Client: The target is a HotDog ACOT-type domain-containing protein from Bacillota, and the binder is a 65-residue minibinder. HotDog-fold thioesterases of this type are best known for cutting the thioester bond of acyl-CoAs.

Target sequence: MIGVDRHIAAAHMVLGKDLNPHGTLFAGQAVSYMIECGFLAVQSFLHSSHIVCLGVDGLRFLRPVHKENTIQLDSLIVYAGTASVGVYVQLLIAGGGRQAAEGFVSFVCIDEQTGQSRPHGMILTSLSGNEKKLQDMYMTYKGMTR

Starting binder sequence: MKIKKFKDKRGRELLAIKFEEDGWTNLVIFNPESGSYNQFSFADEMSFEDLEKFVKKIIELFYFN

Folding the sequences together gives this model.
């Protein structure tokens, strides 16, 4: 019986090497953390590492992250298609829960030998009202009809 | 609106399109061959140097094998 774990949380310190010249976290590094956190959620959900990131939707940088901040990444699986998985990810500044960035990340399960998409066989069940709202947002970004 | 050309890891052309809307700086990275795109929004203005670094980082991240 495969357990369904749709949420991952991770903490990071902001390192000097990851700062832009203004002393705030480089947005590209923030995206890297967000994709990594989303990847871990999908890997846990599918029990597979044959997954590639297709891209992001609605990714917004709301406020700067400073050198002394500790950050928390939260990811939540909100959509499971045939071969794809959609994940909501946010970056929070620890100590106040202030949201510094948010967005959706899309992943696809692939056949390692052909490199083509492969059905993952999983479904999402028992979504809360908030999870359904996030799923609807994701599907809107993807141009999907419900 | 400003547009710059980039190449991905496999030499395919990508367009980075910057535009302002509703107080946000928006950046779209568009693949004209496939029609795929990714859009990012920033509350603060981004210099062209920072934009170029960001686009290069995003290109690095999107193809994990």
């Amino acid at each position: 019986m495969i357990g369904v774990d749709r949420h991952i949380a991770a903490a990071h310190m902001v390192l000097g090497k990851d700062l832009n010249p203004h002393g705030t976290l480089f947005a590209g590094q923030a995206v890297s953390y967000m994709i990594e956190c989303g990847f871990l959620a999908v890997q846990s959900f599918l029990h597979s590492s044959h997954i590639v990131c297709l891209g992001v939707d609605g990714l917004r940088f709301l406020r700067p992250v400073h050198k002394e901040n500790t950050i928390q990444l939260d990811s939540l699986i909100v959509y499971a298609g045939t071969a794809s998985v959609g994940v909501y990810v946010q970056l929070l500044i620890a100590g106040g829960g202030r949201q510094a960035a948010e967005g959706f990340v899309s992943f696809v399960c692939i056949d390692e030998q052909t490199g083509q998409s492969r059905p993952h066989g999983m479904i999402l069940t028992s979504l809360s009202g908030n999870e359904k709202k996030l799923q609807d947002m994701y599907m809107t970004y993807k141009g999907m009809t419900r | 609106m400003k547009i710059k050309k980039f190449k991905d890891k496999r030499g395919r052309e990508l367009l980075a399109i910057k535009f302002e809307e509703d107080g946000w700086t928006n950046l779209v990275i568009f693949n004209p061959e496939s029609g795929s795109y990714n859009q990012f929004s920033f509350a603060d203005e981004m210099s062209f140097e920072d934009l170029e670094k960001f686009v290069k980082k995003i290109i690095e991240l999107f193809y994990f094998n």

How does the starting design sit?

Consultant: No laboratory measurement backs any of this: the structures and the tighter-or-weaker calls alike are computed predictions. In the model, the binder lays its fourth strand along the target's strand segment from Val52 to Phe61 and sets a helix over the target's helical surface. Backbone hydrogen bonds join binder Ser41 to the target's Leu59 and Phe61, and binder Ala43 to Phe61. Binder Phe40 covers the target's Val56 and Leu59. From the helix, binder Phe54 sits against Ala27, Gly28, Val31 and Phe61 of the target, with Ile58 and Leu61 further along. Binder Trp24 lies over the target's Arg60 and Leu62.

Client: Take asparagine 38 to valine first. Asn38 is on the binder's fourth strand, touching the target's Gly55 and Val56, and its side chain hydrogen-bonds to the backbone of Val56.

Consultant: This variant is predicted to bind more weakly than the starting design, which remains the current lead. Val38 still touches the target's Val56, but the hydrogen bond is gone. Valine's side chain cannot form one, which probably accounts for at least part of the loss.

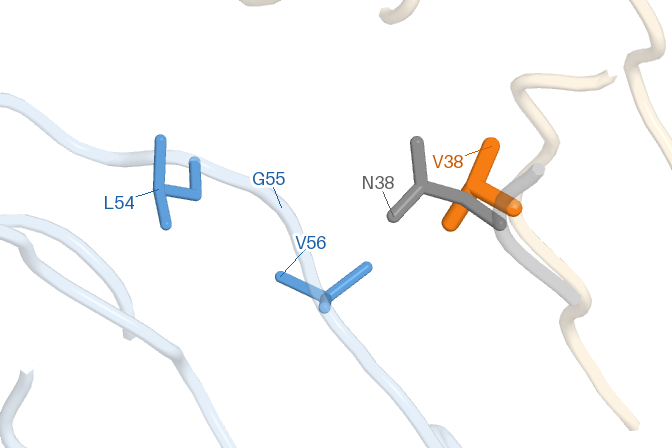
Asparagine 38 to valine, with the old side chain in gray, the new one in orange and the target's Leu54, Gly55 and Val56 in blue. Each close-up shows one of several predicted models, with close polar atoms joined by dashes; the discussion ignores those that don't recur across predictions.

Client: Next door is glutamine 39 to tyrosine. What does Gln39 do beforehand?

Consultant: Very little: it grazes the target's Val56, Gly58 and Leu59. With tyrosine there, the design is predicted to bind more weakly, so the substitution is dropped. Tyr39 makes only a light touch on the target's Leu59. Its large ring seems to find nothing to rest on, though such faint contacts explain the result only loosely.

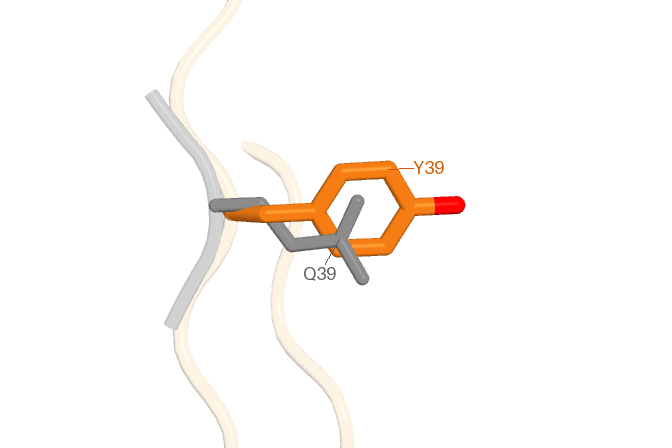
Glutamine 39 to tyrosine, with no target residue close enough to be drawn.

Client: Then phenylalanine 40 to leucine, where the old ring covers the target's Val56 and Leu59.

Consultant: Here the prediction is much weaker binding, and the lead stands. The model no longer places the binder on the target with any confidence, so there are no new contacts to read. Leucine is greasy too, but smaller and without an aromatic ring; the likely inference is that this spot needs the ring's breadth.

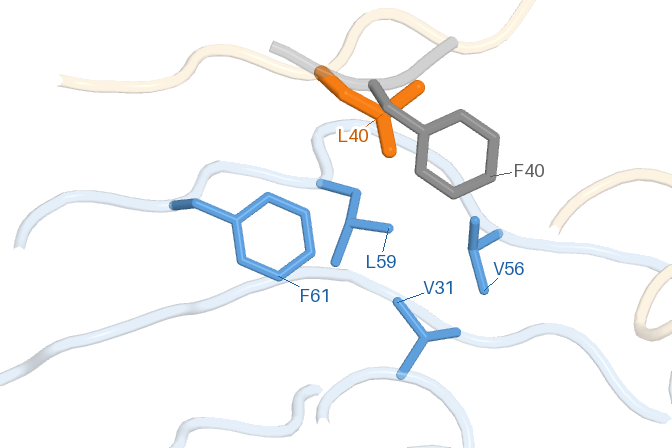
Phenylalanine 40 to leucine, beside the target's Val31, Val56, Leu59 and Phe61.

Client: The next variant pairs two substitutions, asparagine 38 to serine and glutamine 39 to threonine. Asn38 has its side-chain hydrogen bond to the backbone of the target's Val56, and Gln39 has only its glancing contacts.

Consultant: Together they are predicted to bind more tightly, and both carry forward into the current lead. Ser38 keeps the hydrogen bond to Val56's backbone. Thr39 gains backbone-to-backbone hydrogen bonds with the target's Val56 and Leu59, and its side chain bonds to the backbone of Gly58. Binder Tyr63 also picks up the target's Val52. Small side chains that can hydrogen-bond appear to suit this strand edge, though the pair doesn't show which substitution matters more.

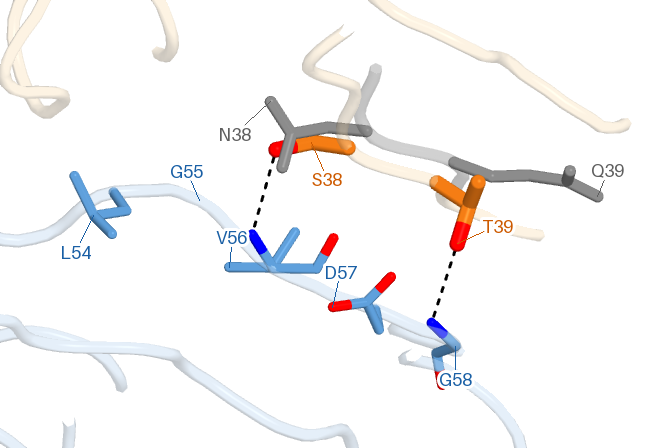
Asparagine 38 to serine and glutamine 39 to threonine, near the target's Leu54, Gly55, Val56, Asp57 and Gly58.

Client: From that lead, try tyrosine 37 to glutamate with serine 38 to isoleucine. Tyr37 lightly touches the target's Val56, Asp57 and Tyr141, while Ser38 holds the hydrogen bond to Val56.

Consultant: That variant is predicted to bind more weakly, and neither substitution is kept. Glu37 has no lasting contact with the target. Ile38 touches Val56 without the hydrogen bond, and the neighboring Thr39 loses its hydrogen bonds to Val56, Gly58 and Leu59. Isoleucine, like valine, has no polar group to offer at position 38, a plausible cause, but the glutamate may contribute as well.

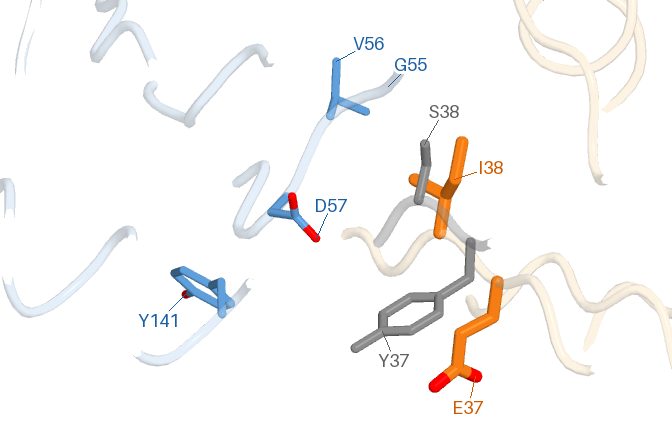
Tyrosine 37 to glutamate and serine 38 to isoleucine, near the target's Gly55, Val56, Asp57 and Tyr141.

Client: Now the helix: phenylalanine 54 to arginine. Phe54 nestles among the target's Ala27, Gly28, Val31 and Phe61.

Consultant: Binding is predicted to be far weaker, and the lead is unchanged. The binder loses any confident placement, so Arg54 has no contacts to report. The probable reason is simple: a positive charge is being pushed into a largely greasy pocket.

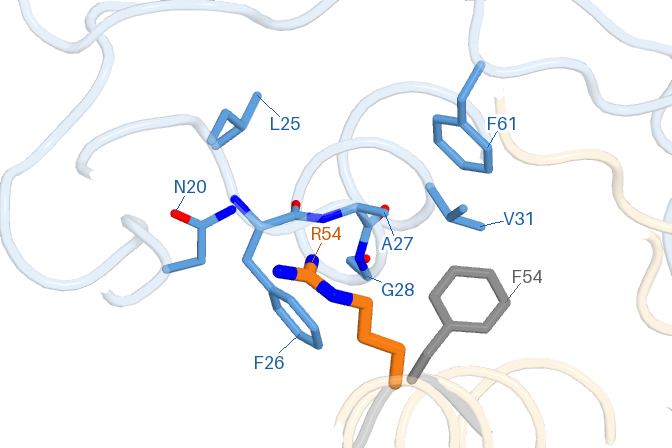
Phenylalanine 54 to arginine, laid onto the earlier design's pose, near the target's Asn20, Leu25, Phe26, Ala27, Gly28, Val31 and Phe61.

Client: Near the binder's C-terminus, phenylalanine 62 to valine. The old ring touches the target's Ile35, Cys53, Gly55 and Val56.

Consultant: This one is predicted to bind much more tightly, and Val62 joins the current lead. Val62 touches only the target's Leu54, so the gain doesn't come from more contacts at that position. Binder Tyr37, meanwhile, now forms a side-chain hydrogen bond to the backbone of the target's Tyr141. Perhaps the smaller side chain lets the surrounding interface settle better, but the contacts alone don't prove it.

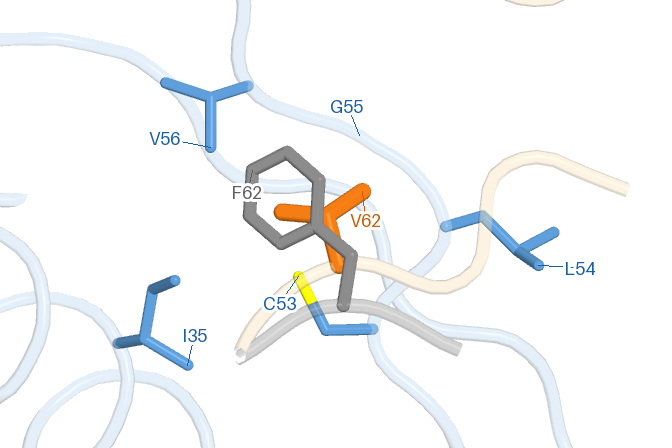
Phenylalanine 62 to valine, near the target's Ile35, Cys53, Leu54, Gly55 and Val56.

Client: Four at once: phenylalanine 40 to tyrosine, serine 41 to tyrosine, lysine 57 to arginine and tyrosine 63 to arginine. Phe40 covers the target's Val56 and Leu59. Ser41 touches Arg60 and pairs its backbone with Leu59 and Phe61. Lys57 lies on Phe26 and Gly28, and Tyr63 touches Leu54 while its backbone pairs with Cys53.

Consultant: The set is predicted to bind much more weakly, and none of it is carried forward. Yet Tyr40 keeps Phe40's contacts, and Tyr41 keeps the backbone pairing and adds Gly58. Arg57 gains hydrogen bonds with the target's Gly28, Gln29 and Ser32. Arg63 keeps the Cys53 pairing and touches Val52. On the debit side, binder Trp24 loses Arg60 and binder Tyr37 loses its bond to Tyr141. Those losses may contribute, but the contacts don't explain so large a drop, and no single substitution can be blamed.

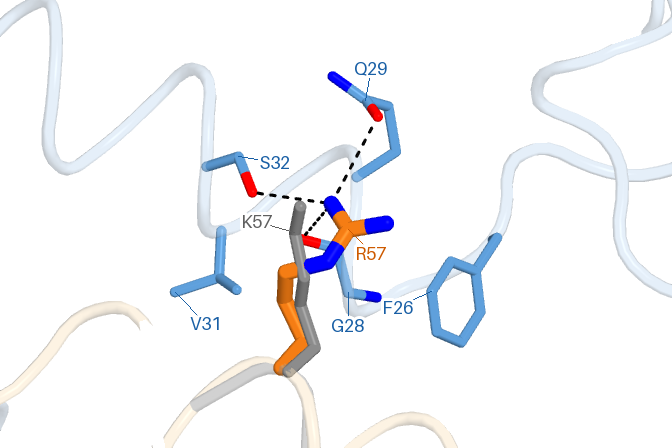
Lysine 57 to arginine, near the target's Phe26, Gly28, Gln29, Val31 and Ser32.

Client: Another four: methionine 46 to glutamine, glutamate 52 to aspartate, tyrosine 63 to aspartate and asparagine 65 to serine. Of the old residues, only Tyr63 has firm contacts, touching the target's Leu54 and pairing its backbone with Cys53.

Consultant: The combination is predicted to bind more tightly, so all four enter the current lead. Gln46 now reaches the target's Phe61, Arg63 and Pro64. Asp63 keeps the backbone pairing with Cys53 and touches Val52, Ser65 just brushes Leu54, and Asp52 stays clear of the target. The new contacts at Gln46 are the most visible change and may help, but the gain belongs to the group.

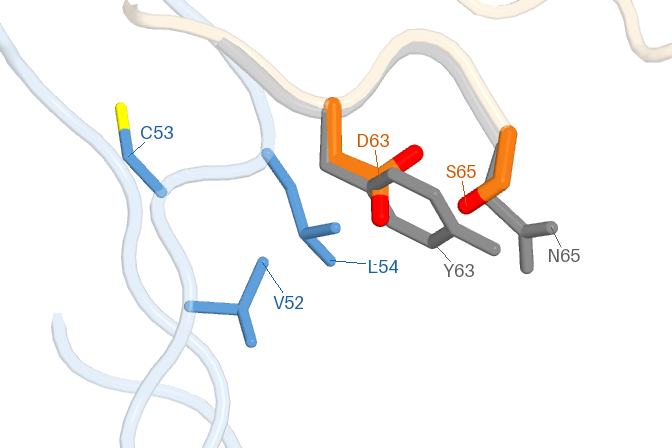
Tyrosine 63 to aspartate and asparagine 65 to serine, near the target's Val52, Cys53 and Leu54.

Client: A single substitution on the helix, lysine 53 to alanine. Lys53 rests on the target's Phe26.

Consultant: It makes no real difference: the variant is predicted to bind about as tightly as the current lead, which keeps its lysine. Ala53 still touches Phe26, so the lysine's length and charge seem to add little here.

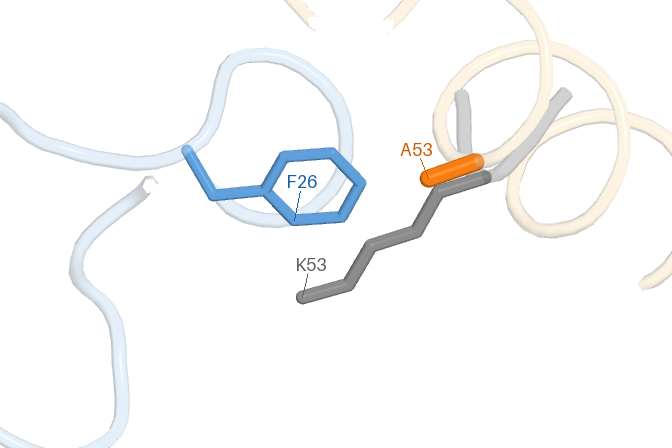
Lysine 53 to alanine, near the target's Phe26.

Client: Next, tryptophan 24 to tyrosine, tyrosine 37 to phenylalanine, threonine 39 to tyrosine and serine 41 to methionine. Trp24 covers the target's Arg60 and Leu62, and Tyr37 hydrogen-bonds to the backbone of Tyr141. Thr39 bonds through its side chain to Gly58 and through its backbone to Val56 and Leu59. Ser41 pairs its backbone with Leu59 and Phe61.

Consultant: Much weaker binding is predicted, and the lead stays put. Tyr24 hydrogen-bonds to the target's Arg60 but no longer covers Leu62. Phe37 only skims Leu54, Gly55 and Val56. Tyr39 keeps backbone pairing, now including Gly58, without the side-chain bond. Met41 adds Gly58 and Arg60 to its intact pairing. The lost side-chain bonds and the lost cover over Leu62 are reasonable suspects, but the four can't be separated.

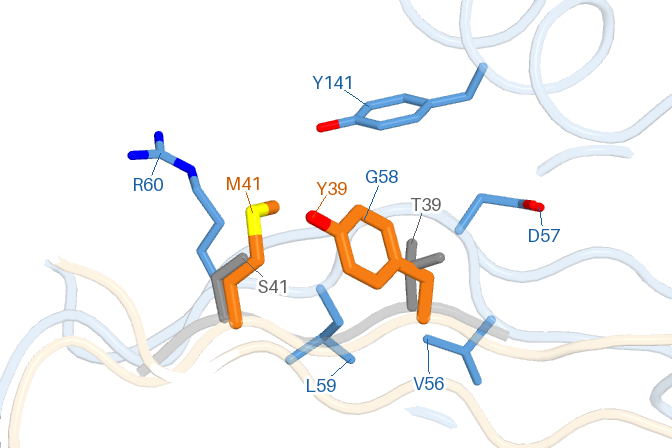
Threonine 39 to tyrosine and serine 41 to methionine, near the target's Val56, Asp57, Gly58, Leu59, Arg60 and Tyr141.

Client: Then tyrosine 37 to phenylalanine again, with glutamate 45 to tyrosine, phenylalanine 48 to glutamine and leucine 61 to methionine. Glu45 lightly touches the target's Leu62, Arg63 and Pro64, and Phe48 lightly touches Asn20. Leu61 sits firmly on Val31, Ser32 and Ile35.

Consultant: This variant is predicted to bind about as tightly as the current lead, and nothing is carried forward. Phe37 only grazes the target's Val56 and Asp57, while Tyr45 and Gln48 make no lasting contact. Met61 keeps Ser32 and Ile35 but loses Val31, and binder Lys57 loses Phe26. Methionine is also greasy and flexible, which may be why it is tolerated at 61.

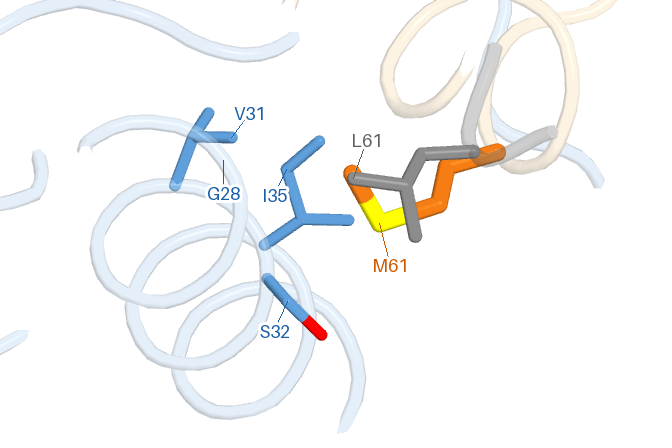
Leucine 61 to methionine, near the target's Gly28, Val31, Ser32 and Ile35.

Client: What about phenylalanine 42 to arginine, phenylalanine 54 to arginine, isoleucine 58 to phenylalanine and leucine 61 to alanine? Phe42 touches the target's Phe61, Phe54 fills its greasy pocket, Ile58 touches Val31, and Leu61 covers Val31, Ser32 and Ile35.

Consultant: The prediction is far weaker binding, and the lead holds. Once more the model has no trustworthy placement, so no new contacts can be described. Arginine 54 on its own already gives that result, probably by putting charge against a greasy surface, so the other three can't be judged from this set.

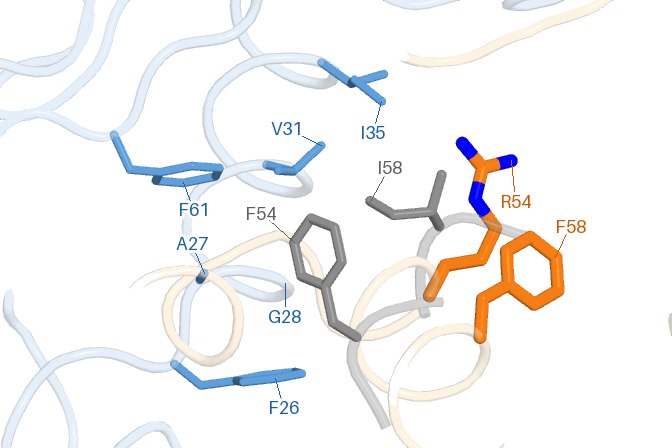
Phenylalanine 54 to arginine and isoleucine 58 to phenylalanine, laid onto the earlier design's pose, near the target's Phe26, Ala27, Gly28, Val31, Ile35 and Phe61.

Client: Now phenylalanine 40 to tyrosine, glutamine 46 to tryptophan, phenylalanine 48 to isoleucine and lysine 57 to phenylalanine. Phe40 covers the target's Val56 and Leu59, Gln46 touches Phe61, Arg63 and Pro64, Phe48 brushes Asn20, and Lys57 lies on Phe26 and Gly28.

Consultant: It is predicted to bind much more weakly, so all four are dropped. Contacts actually increase. Tyr40 adds the target's Phe61, Trp46 spreads to Ala27, Ala30, Val65 and Ala100, and Phe57 adds Gln29 and Ser32; only Ile48 touches nothing lasting. The contacts therefore don't explain the drop. Bulky rings at 46 and 57 may fit at a cost that a contact list doesn't show.

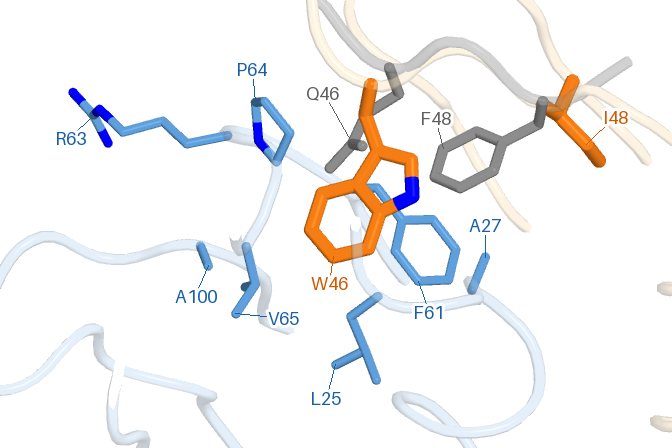
Glutamine 46 to tryptophan and phenylalanine 48 to isoleucine, near the target's Leu25, Ala27, Phe61, Arg63, Pro64, Val65 and Ala100.

Client: Another set: threonine 39 to histidine, phenylalanine 40 to valine, glutamine 46 to valine and phenylalanine 54 to isoleucine. The old residues are Thr39 with its bond to Gly58, Phe40 on Val56 and Leu59, Gln46 on Phe61, Arg63 and Pro64, and Phe54 in its pocket.

Consultant: Weaker binding is predicted, and the lead is unchanged. His39 keeps its backbone pairing but loses the bond to the target's Gly58. Val40 touches Leu59 and Phe61 but not Val56, and Val46 loses Pro64. Ile54 reaches only Phe26 and Ala27, and binder Ile58 loses Val31. Trading two aromatic rings for smaller side chains likely leaves the greasy surface less well covered, though the shares can't be divided.

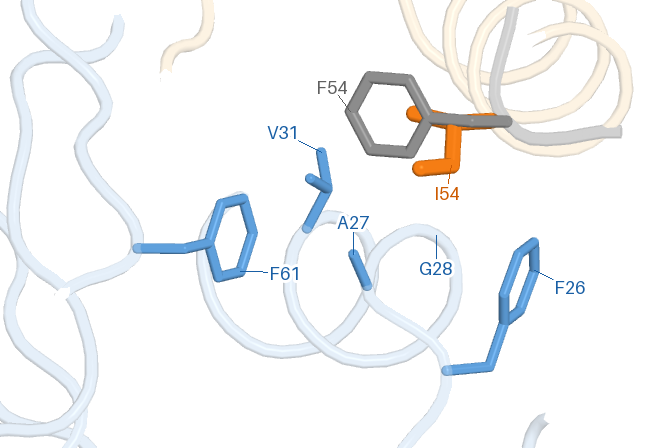
Phenylalanine 54 to isoleucine, near the target's Phe26, Ala27, Gly28, Val31 and Phe61.

Client: Threonine 39 to tyrosine, this time alone. Thr39 still has the side-chain bond to the backbone of the target's Gly58 and the backbone pairing with Val56 and Leu59.

Consultant: By itself the substitution is predicted to bind more weakly, and Thr39 stays. Tyr39 keeps the backbone pairing but loses the bond to Gly58, and binder Phe54 loses Phe61. New contacts, including a hydrogen bond from binder Tyr37 to the target's Asp57, don't make up for it. Tyrosine's bulk probably suits this position poorly.

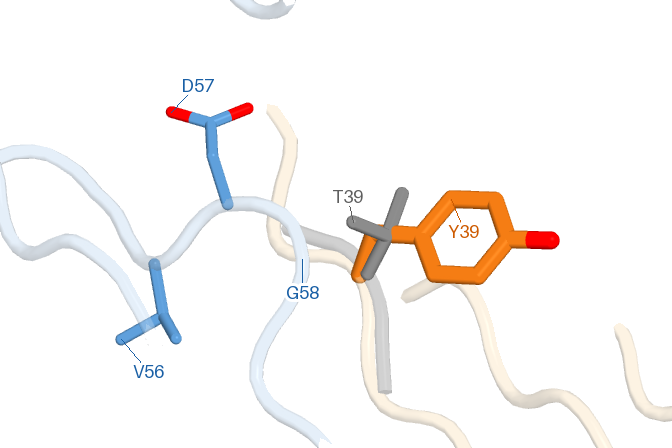
Threonine 39 to tyrosine, near the target's Val56, Asp57 and Gly58.

Client: Leucine 27 to valine with lysine 53 to alanine. Leu27 doesn't touch the target, and Lys53 rests on Phe26.

Consultant: The pair is predicted to bind about as tightly as the current lead, which is kept as it is. Val27 also stays clear of the target, and Ala53 still touches Phe26. Binder Phe40 gains Val31 and binder Phe42 gains Ala27, without a visible benefit. Both substitutions are mild, and neither removes a key contact.

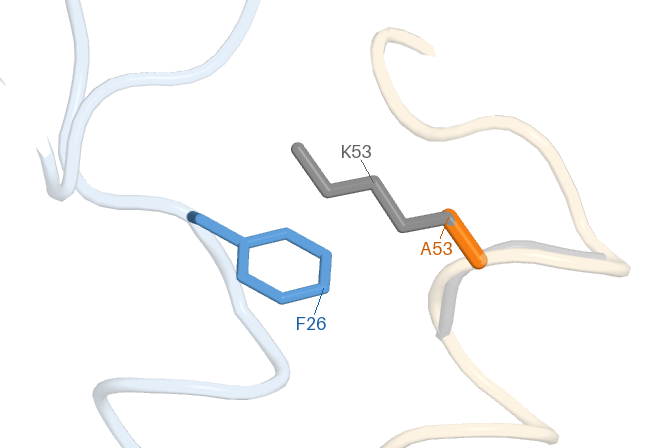
Lysine 53 to alanine, shown from the pair with leucine 27 to valine, near the target's Phe26.

Client: And tyrosine 37 to threonine with lysine 53 to alanine? Tyr37 has its hydrogen bond to the backbone of the target's Tyr141.

Consultant: Again the prediction is essentially level with the current lead, and neither substitution is adopted. Thr37 only skims the target's Gly55, Val56 and Asp57, and Ala53 keeps Phe26. The bond to Tyr141 therefore looks dispensable in the model.

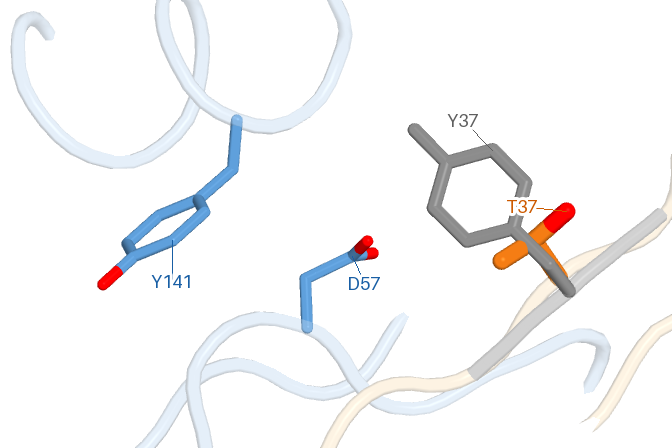
Tyrosine 37 to threonine, near the target's Asp57 and Tyr141.

Client: So which design ends up best overall?

Consultant: The lead that carries serine 38, threonine 39, glutamine 46, aspartate 52, valine 62, aspartate 63 and serine 65. It is predicted to bind much more tightly than the starting design, and its modelled interface is confident.

Final binder sequence: MKIKKFKDKRGRELLAIKFEEDGWTNLVIFNPESGSYSTFSFADEQSFEDLDKFVKKIIELVDFS

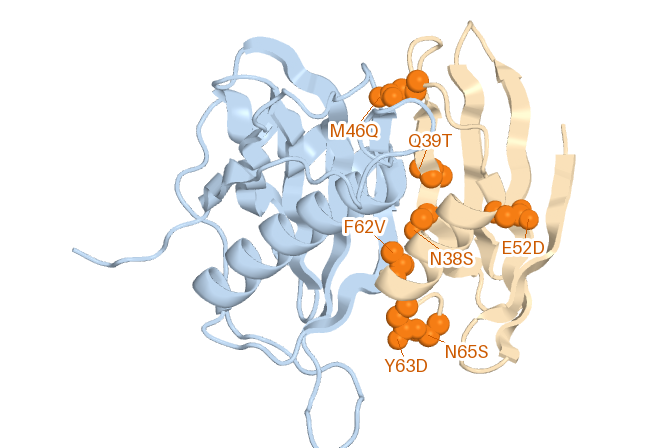
The whole final complex, with the target in pale blue, the binder in pale orange and the side chains that differ from the start as orange spheres.

Client: What does this target want from a binder, then?

Consultant: The predictions favor two things: a greasy helix face and a strand edge with small, polar side chains beside a broad ring. On the helix, position 54 wants phenylalanine against the target's Ala27, Gly28, Val31 and Phe61. Arginine there is predicted to ruin binding, and isoleucine appears only in a weaker set. Leucine suits 61, where methionine is tolerated in company.

On the strand, position 38 favors a small side chain that hydrogen-bonds to Val56's backbone, so valine is best avoided, and probably isoleucine too. Position 39 favors threonine, with its bond to Gly58, over tyrosine. Position 40 wants phenylalanine over Val56 and Leu59: leucine fails alone, while valine and tyrosine appear only in losing sets, so the case against them is less certain. Larger residues at 41 likewise appear only in losing sets.

Near the C-terminus, valine at 62 is strongly favored over phenylalanine. Glutamine at 46 came in with a helpful group, so its own share is unknown. Positions 37 and 53 tolerate change, which leaves them open for other needs. Finally, don't judge a variant by its number of contacts: some sets that add them are still predicted to bind far more weakly.